An aspartate on an acidic helix anchors the site considered here, meeting a lysine, a threonine and a tyrosine of the starting binder. The target is a DUF2007 domain-containing protein from Spirochaetota, possibly one domain of it, and the binder is a 116-residue nanobody.

Target: MKTIYSSAFQDDAVVLLSLLHSAGIEGAIMADKMHSMNPLFSFSSMGFDIIVPDEAEEDALALAKDYRERKIKNHP

Starting nanobody: QVQLVESGGGLVRTGGSLRLSCAASGSAASGNTRKWYRQAPGLQREWIATILRTGFTYYASSVEGRFTGSRENEETVYLYLNNLEPEDTAVYYCEVLDFRYDVFYWGQGTQVTVSS

Backbone model:
């Protein structure tokens, strides 16, 4: 499993997870209550992480980047 | 080193169709996500389509319903351009993401010109 997206907002993570599922990518949201205490990685852990299988990482990163750049917006 | 070659551009009349090809070679290109962009003179580069490793595709709203992406194999993807309009005139680029370094590679592009 790989983390491919982090957000401070659950609804943001839920939207991207919905897009990943529509593309056939299995994923889950992890609410990381403890990783934000590590100062080396506090920027990369913002409360809600999306994890995907290792084999889906490339496609998930591509979709996440397009989503972050506001190129796609779908709500379930 | 990744080499991307776009081809299939040309001059076509409004309402016409073209098929663009993107062929990739090198260690990072085979089996990777491909993206199509276009750039008209004086404008910023515009994303138009993404073709995932699995073949799943999605499009910018400006081209959805008119353009279709497909993956032929690990090396080659196509972009079918239908119902072309003068506003589609641009150089079309294929891009690959090397996700290990968050670095994009793209080729020289292929010119598409749509006449009135």
């Amino acid at each position: 499993m790989k983390t491919i997206y982090s957000s401070a907002f659950q609804d943001d993570a839920v939207v991207l997870l919905s897009l990943l599922h529509s593309a056939g990518i299995e994923g889950a949201i992890m609410a990381d209550k403890m990783h934000s205490m590590n100062p080396l990685f506090s920027f990369s852990s913002m409360g809600f992480d999306i994890i995907v299988p290792d084999e889906a990482e490339e496609d998930a990163l591509a979709l996440a980047k397009d989503y972050r750049e506001r190129k796609i917006k779908n709500h379930p | 080193q990744v080499q991307l070659v776009e081809s299939g551009g040309g001059l076509v009349r409004t309402g016409g169709s073209l098929r663009l090809s993107c062929a990739a070679s090198g260690s990072a290109a085979s089996g990777n996500t491909r993206k199509w962009y276009r750039q008209a003179p004086g404008l910023q580069r515009e994303w138009i389509a993404t073709i995932l490793r699995t073949g799943f595709t999605y499009y910018a709203s400006s081209v959805e319903g008119r353009f279709t992406g497909s993956r032929e194999n690990e090396e080659t993807v196509y972009l079918y351009l239908n119902n072309l309009e003068p506003e589609d005139t641009a150089v079309y680029y294929c891009e690959v993401l090397d996700f290990r370094y968050d670095v994009f590679y793209w080729g020289q592009g292929t010119q598409v010109t749509v006449s009135s």

All structures and binding effects are computed, not measured. Residues are numbered sequentially along each chain, without an antibody numbering scheme.

That aspartate, target Asp66, shares its helix with Glu57, Glu58, Asp59, Leu61, Ala62, Leu63 and Lys65, and Ser22 and Ala23 lie on a neighbouring helix. All three nanobody CDRs contact this surface, while framework Tyr37 and Trp47 reach target Lys71. Each mutant carries substitutions in the nanobody and is compared with the reference, the best design so far.

## Mutant 1

The pair p.Arg53Tyr and p.Phe56Gln, both in CDR2, greatly impairs predicted binding. In the reference, Arg53 forms a salt bridge with target Glu58 and hydrogen-bonds to Asp59 and the Glu55 backbone, while Phe56 rests on target Ser22 and Ala23. The mutant has no reliable pose. Losing either a positive charge beside acids or an aromatic ring over small residues could be responsible.

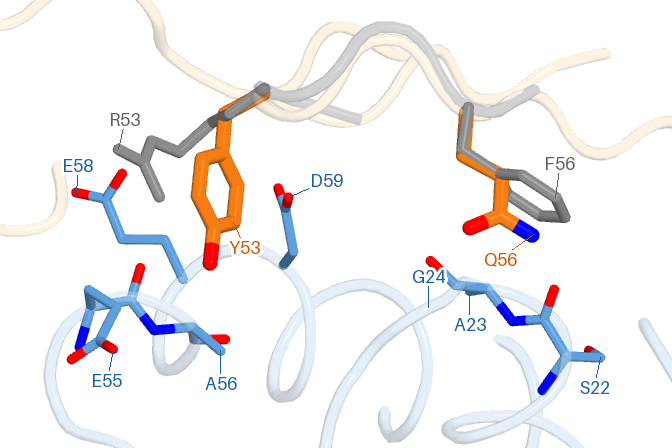
p.Arg53Tyr and p.Phe56Gln are overlaid on the reference pose near target Ser22, Ala23, Glu58 and Asp59, with old side chains gray, new ones orange and target residues blue. Only one of the repeated predictions is pictured each time, with dashes for its possible hydrogen bonds; a bond that most other predictions lack is treated as absent in the text.

## Mutant 2

Given p.Lys35Ile and p.Arg53His, the model expects much weaker binding. Lys35, in CDR1, ordinarily pairs with target Asp66, as Arg53 does with Glu58. Isoleucine is nonpolar and histidine mostly neutral, so the complex, which cannot be placed with confidence, probably suffers from reduced charge complementarity.

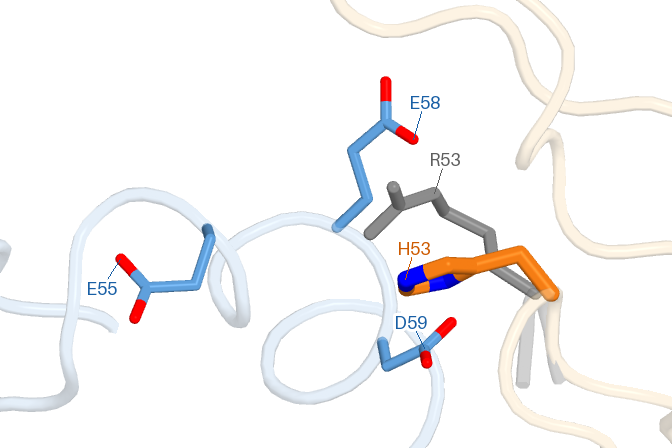
p.Arg53His is overlaid on the reference pose beside target Glu55, Glu58 and Asp59.

## Mutant 3

With p.Asn32Tyr in CDR1 and p.Thr54Asn in CDR2, predicted binding becomes much stronger. Asn32 only grazes target Glu58, whereas Tyr32 packs against it. Thr54 scarcely reaches target Asp59, whereas Asn54 hydrogen-bonds to it through its own backbone and also bonds to the target Ala23 backbone, linking the two helices. Nanobody Phe99 gains packing on target Ala62, although Arg53 loses its packing on Glu58 and Asp59. Either substitution could supply the benefit, and both pass into the new reference.

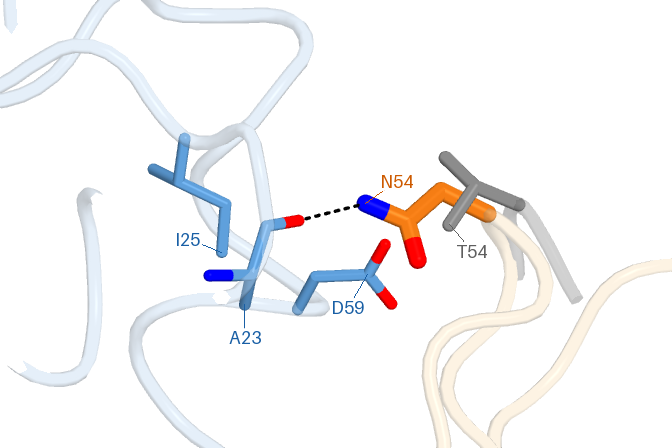
p.Thr54Asn is shown with target Ala23, Ile25 and Asp59.

## Mutant 4

When p.Lys35His and p.Phe99Ala are introduced into the reference, predicted binding declines sharply. Histidine is poorly suited to maintaining the salt bridge with target Asp66, and alanine removes the CDR3 ring that covers target Glu58, Leu61 and Ala62. No dependable pose emerges to distinguish these possible costs.

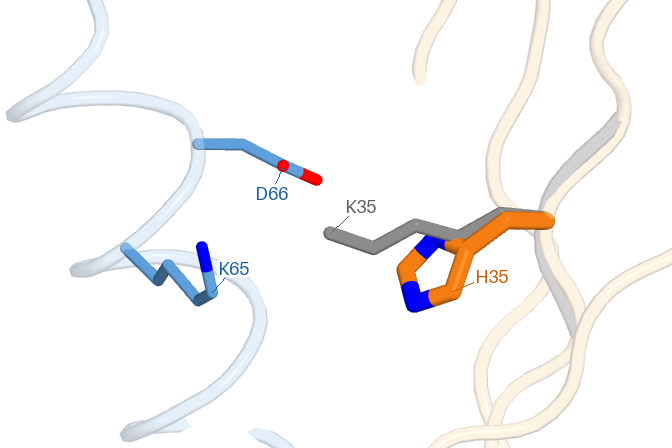
p.Lys35His is overlaid on the reference pose near target Lys65 and Asp66.

## Mutant 5

Combining p.Thr33Met with p.Tyr58Leu severely impairs modelled binding. Thr33, in CDR1, sits against target Ala62, where a long methionine may not fit. Tyr58, in CDR2, packs on target Leu63, Asp66 and Ile72 and makes a hydrogen bond to Asp66 that a leucine side chain cannot. The mutant's placement is uncertain, so both explanations are tentative.

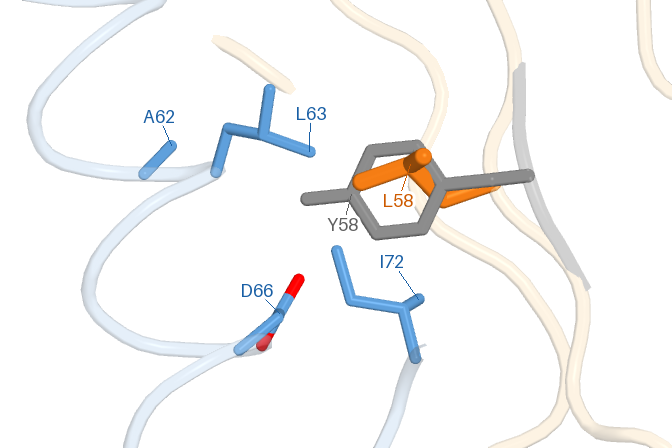
p.Tyr58Leu is overlaid on the reference pose among target Ala62, Leu63, Asp66 and Ile72.

## Mutant 6

Given p.Thr33Ser and p.Phe99Ile, expected binding is essentially unaltered. Ser33 exchanges threonine's packing on target Ala62 for backbone and side-chain hydrogen bonds to Glu58. Ile99 keeps phenylalanine's contacts with target Glu58 and Leu61 but not Ala62. Polar gains may offset the lost packing, and position 99 evidently need not be aromatic. Neither substitution is retained.

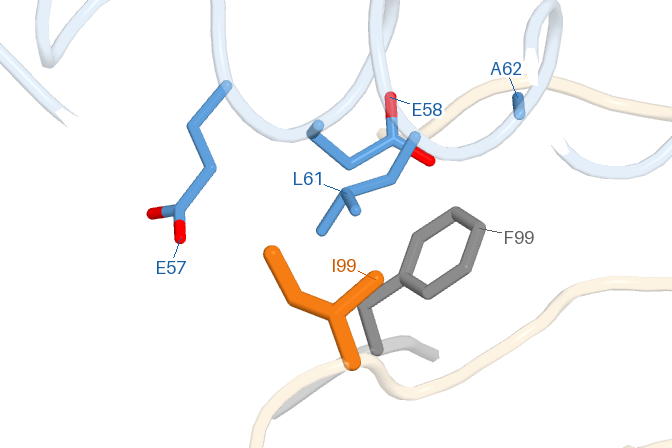
p.Phe99Ile is shown with target Glu57, Glu58, Leu61 and Ala62.

## Mutant 7

For p.Leu52Val with p.Tyr59Met, both in CDR2, predicted binding is far worse. Leu52 packs against target Asp59, which the shorter valine may struggle to reach. Nanobody Tyr59 has no persistent target contact but could support the loop. Without a trustworthy pose, neither substitution can be singled out.

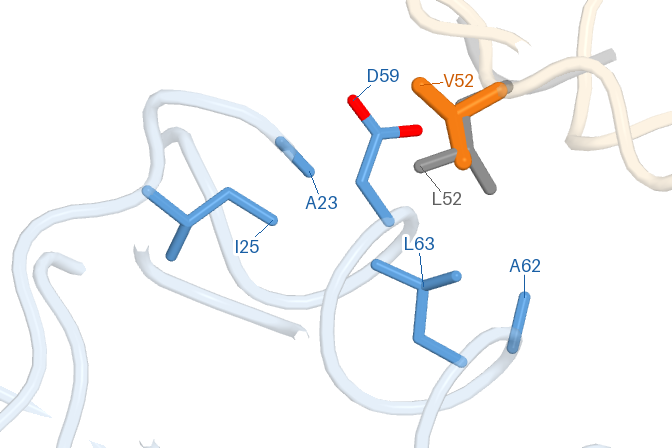
p.Leu52Val is shown near target Ala23, Ile25, Asp59, Ala62 and Leu63.

## Mutant 8

When p.Tyr32Arg and p.Tyr58Phe enter the reference, modelled binding falls steeply. Arginine replaces the ring lying on target Glu58, and phenylalanine lacks the hydroxyl that bonds to target Asp66. Although arginine might seem suited to an acidic neighbour, no convincing complex results. The missing hydroxyl is a plausible cause, but it is not tested alone.

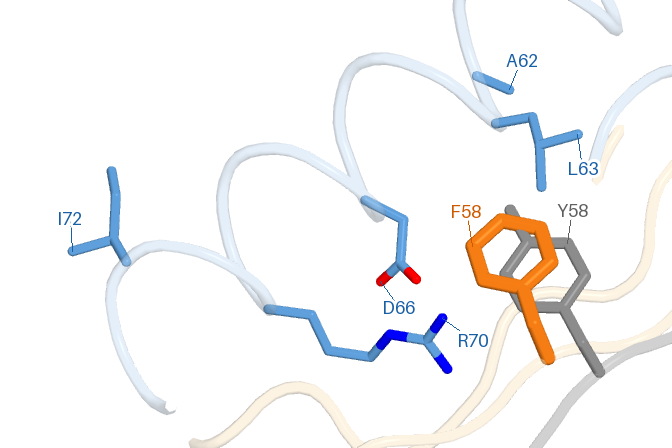
p.Tyr58Phe is shown near target Leu63, Asp66, Arg70 and Ile72.

## Mutant 9

Together, p.Leu52Ser and p.Phe56Tyr greatly impair predicted binding. Serine gives up most of the bulk that Leu52 sets against target Asp59, and tyrosine adds a polar group to the ring lying over target Ser22 and Ala23. The pose is unresolved, but disruption of this largely nonpolar CDR2 packing is a reasonable inference.

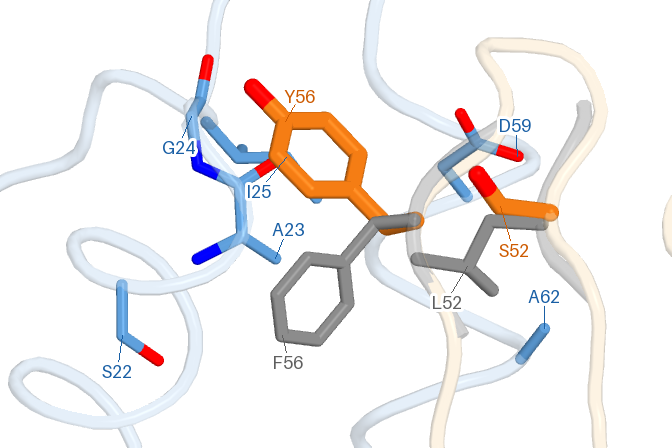
p.Leu52Ser and p.Phe56Tyr are overlaid on the reference pose near target Ser22, Ala23, Ile25 and Asp59.

## Mutant 10

Given p.Phe56Thr and p.Tyr58Lys, the model expects greatly diminished binding. CDR2 loses both the ring on target Ser22 and Ala23 and the ring on target Leu63 and Asp66. Lysine could in principle pair with Asp66, but it offers no flat packing surface, and the mutant finds no well-defined pose.

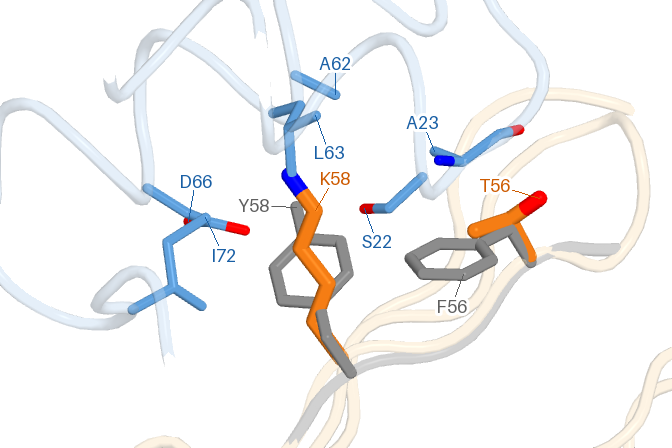
p.Phe56Thr and p.Tyr58Lys are overlaid on the reference pose near target Ser22, Ala23, Leu63 and Asp66.

## Mutant 11

With p.Thr33Pro and p.Phe99Asp, predicted binding improves. Thr33 packs only on target Ala62, whereas the compact Pro33 ring also meets Glu58 and Asp59. Asp99 relinquishes phenylalanine's packing on target Glu58 and Ala62, keeps Leu61 and forms a salt bridge with Lys65, a basic residue on this acidic helix.

Nearby, nanobody Arg100 packs on target Glu57 and pairs with Glu58, while Arg53 loses its own Glu58 salt bridge. Framework Trp47 shifts from target Lys71 to Arg70. Broader packing and new charge pairs may both contribute, and the substitutions are carried forward together.

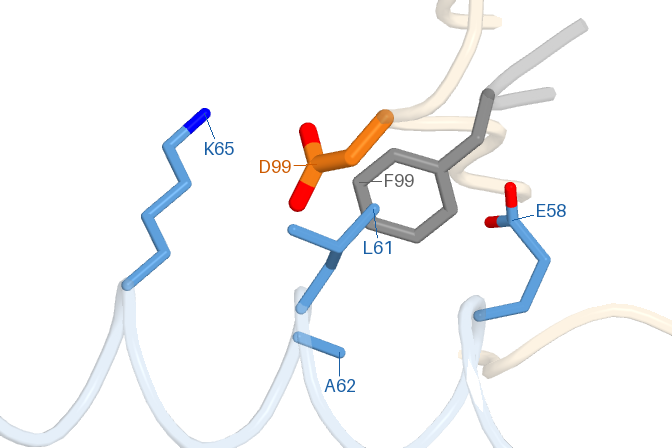
p.Phe99Asp is shown with target Glu58, Leu61, Ala62 and Lys65.

## Mutant 12

When p.Asn54Arg and p.Phe56Tyr are introduced, predicted binding drops markedly. Asn54 bridges target Ala23 and Asp59, and a long arginine may be unable to reproduce that short-range geometry despite its favourable charge. Tyrosine again alters the ring over target Ser22 and Ala23. The model cannot settle on a pose, leaving the cause open.

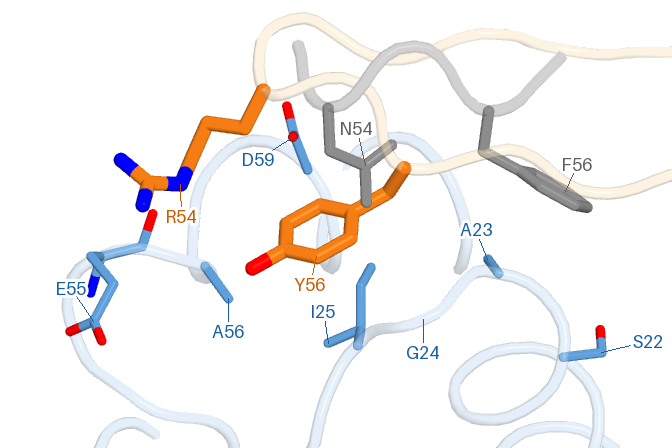
p.Asn54Arg and p.Phe56Tyr are shown near target Ser22, Ala23, Glu55 and Asp59.

## Mutant 13

The combination of p.Leu52Arg and p.Asp98Tyr strongly impairs modelled binding. Leu52 contacts target Asp59, but the surrounding target residues are mostly nonpolar and may not accommodate a long, charged side chain. Asp98, in CDR3, makes no lasting target contact, so any effect there is unexplained. No credible pose is obtained.

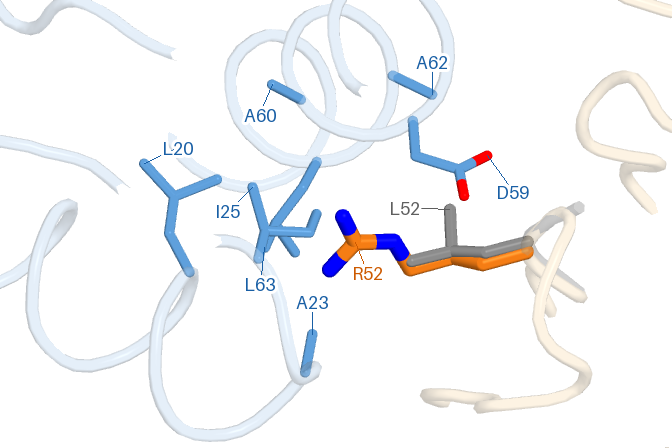
p.Leu52Arg is overlaid on the reference pose among target Leu20, Ala23, Ile25, Asp59 and Leu63.

## Mutant 14

Given p.Thr50Gly alone, expected binding is diminished. Thr50, in CDR2, hydrogen-bonds to target Asp66, while Gly50 makes no sustained contact. Nanobody Lys35 gains packing on Asp66, and Trp47 returns from target Arg70 to Lys71, without making up the deficit. This single substitution shows that threonine is favoured over glycine, probably for its hydroxyl, although added backbone flexibility could also matter.

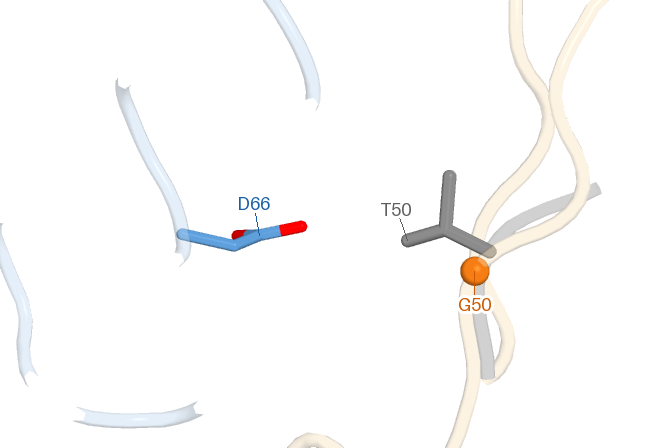
p.Thr50Gly is shown beside target Asp66.

## Mutant 15

For p.Phe56Trp with p.Tyr58Leu, predicted binding is much worse. Trp56 keeps the packing on target Ser22 and Ala23, adds Leu63 and hydrogen-bonds to the Ser22 backbone. Leu58 still touches target Leu63 but loses tyrosine's packing and hydrogen bond at Asp66.

Elsewhere, nanobody Leu52 gains target Leu63 and Arg53 regains its Glu58 salt bridge, but Arg100 releases target Glu57 and Glu58, and Lys35 approaches the like-charged target Lys65. The loss at Asp66 plausibly outweighs the added packing, although tryptophan may itself disturb the fit.

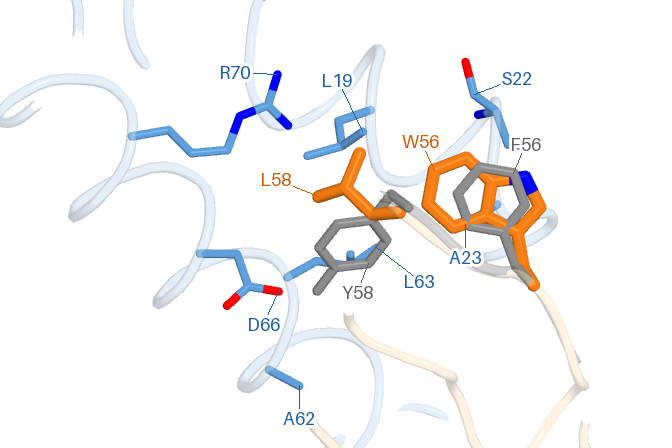
p.Phe56Trp and p.Tyr58Leu are shown with target Ser22, Ala23, Leu63 and Asp66.

## Mutant 16

When p.Pro33Asn and p.Thr50Asn are placed in the reference, modelled binding declines greatly. Asparagine replaces both the proline fitted against target Glu58, Asp59 and Ala62 and the threonine bonded to target Asp66. An amide can donate hydrogen bonds, but its reach and shape may suit neither site. The binding geometry remains undetermined.

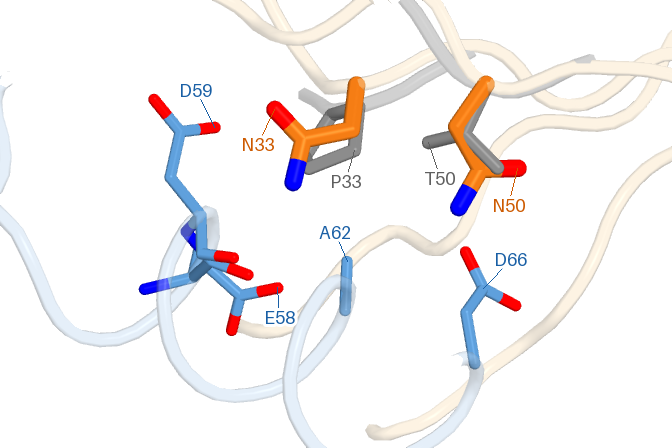
p.Pro33Asn and p.Thr50Asn are overlaid on the reference pose near target Glu58, Asp59, Ala62 and Asp66.

## Mutant 17

On its own, p.Leu97Phe in CDR3 improves predicted binding. Leu97 merely brushes target Lys65, and Phe97 has no consistent target contact. Nanobody Arg53 recovers its salt bridge with target Glu58, but Arg100 loses packing on Glu57, and Asp99 comes close to the like-charged Glu57 and Glu58. These contacts do not clearly explain the gain, which may reflect a change in how CDR3 is supported. The mutant becomes the reference.

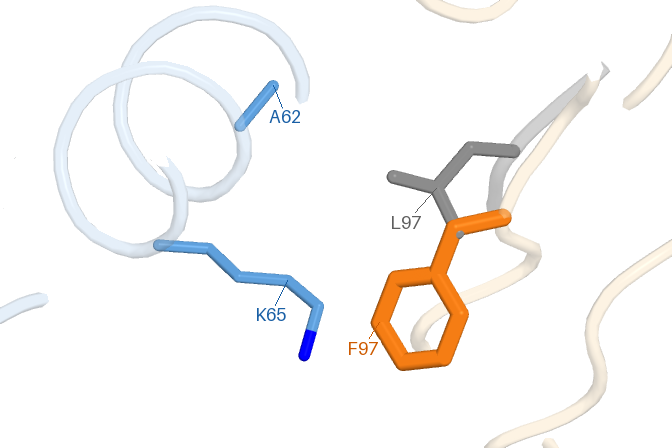
p.Leu97Phe is shown near target Ala62 and Lys65.

## Mutant 18

Given p.Leu52Val and p.Phe56Tyr, the model expects far weaker binding. Valine shortens the side chain on target Asp59, and tyrosine adds a hydroxyl near target Ser22 and Ala23. As in the earlier mutants carrying either substitution, no reliable pose is found. This suggests a close fit that tolerates even conservative changes poorly, though neither is examined alone.

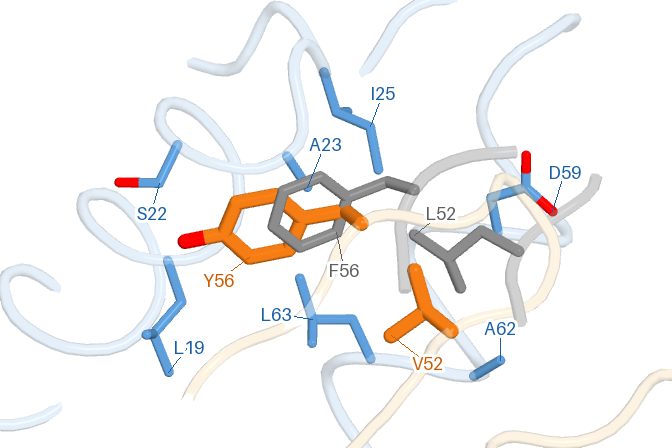
p.Leu52Val and p.Phe56Tyr are shown near target Ser22, Ala23, Asp59 and Leu63.

## The resulting design

The best design overall is mutant 17, which carries p.Asn32Tyr, p.Thr33Pro, p.Thr54Asn, p.Leu97Phe and p.Phe99Asp. It has a confidently modelled interface and is predicted to bind far better than the starting nanobody.

Final sequence: QVQLVESGGGLVRTGGSLRLSCAASGSAASGYPRKWYRQAPGLQREWIATILRNGFTYYASSVEGRFTGSRENEETVYLYLNNLEPEDTAVYYCEVFDDRYDVFYWGQGTQVTVSS

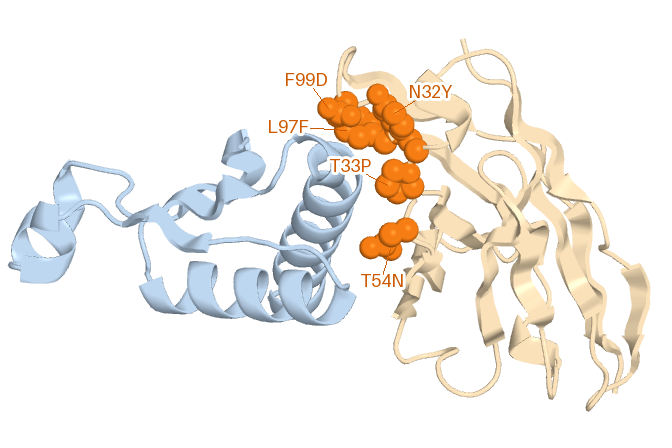
The final complex is shown with the target pale blue, the nanobody pale orange and the side chains that differ from the start as orange spheres.

The predictions favour a binder that surrounds target Asp66 with a positive charge at position 35 and hydroxyl groups at 50 and 58, the latter on an aromatic ring that also covers target Leu63. Around target Glu58 and Asp59, they favour a tyrosine ring at 32, a compact proline at 33, leucine at 52 and arginine at 53. A short amide at 54 and phenylalanine at 56 extend the interface to target Ser22 and Ala23, while framework Trp47 rests on target Arg70.

CDR3 appears more adaptable. Phenylalanine is preferred to leucine at 97, apparently indirectly, and position 99 can meet target Leu61 with phenylalanine, isoleucine or aspartate. In the final model, nanobody Phe104 packs on target Lys65, whereas Asp99 no longer shows its salt bridge there and lies near target acids, so its charge is not an unqualified asset.

The predictions argue against removing the partners of target Asp66, neutralising nanobody Lys35 or Arg53, reshaping Leu52 or Phe56, and adding positive charge merely because an acid is near. Of these cautions, only the one for Thr50 rests on a single substitution; the others are inferred from pairs.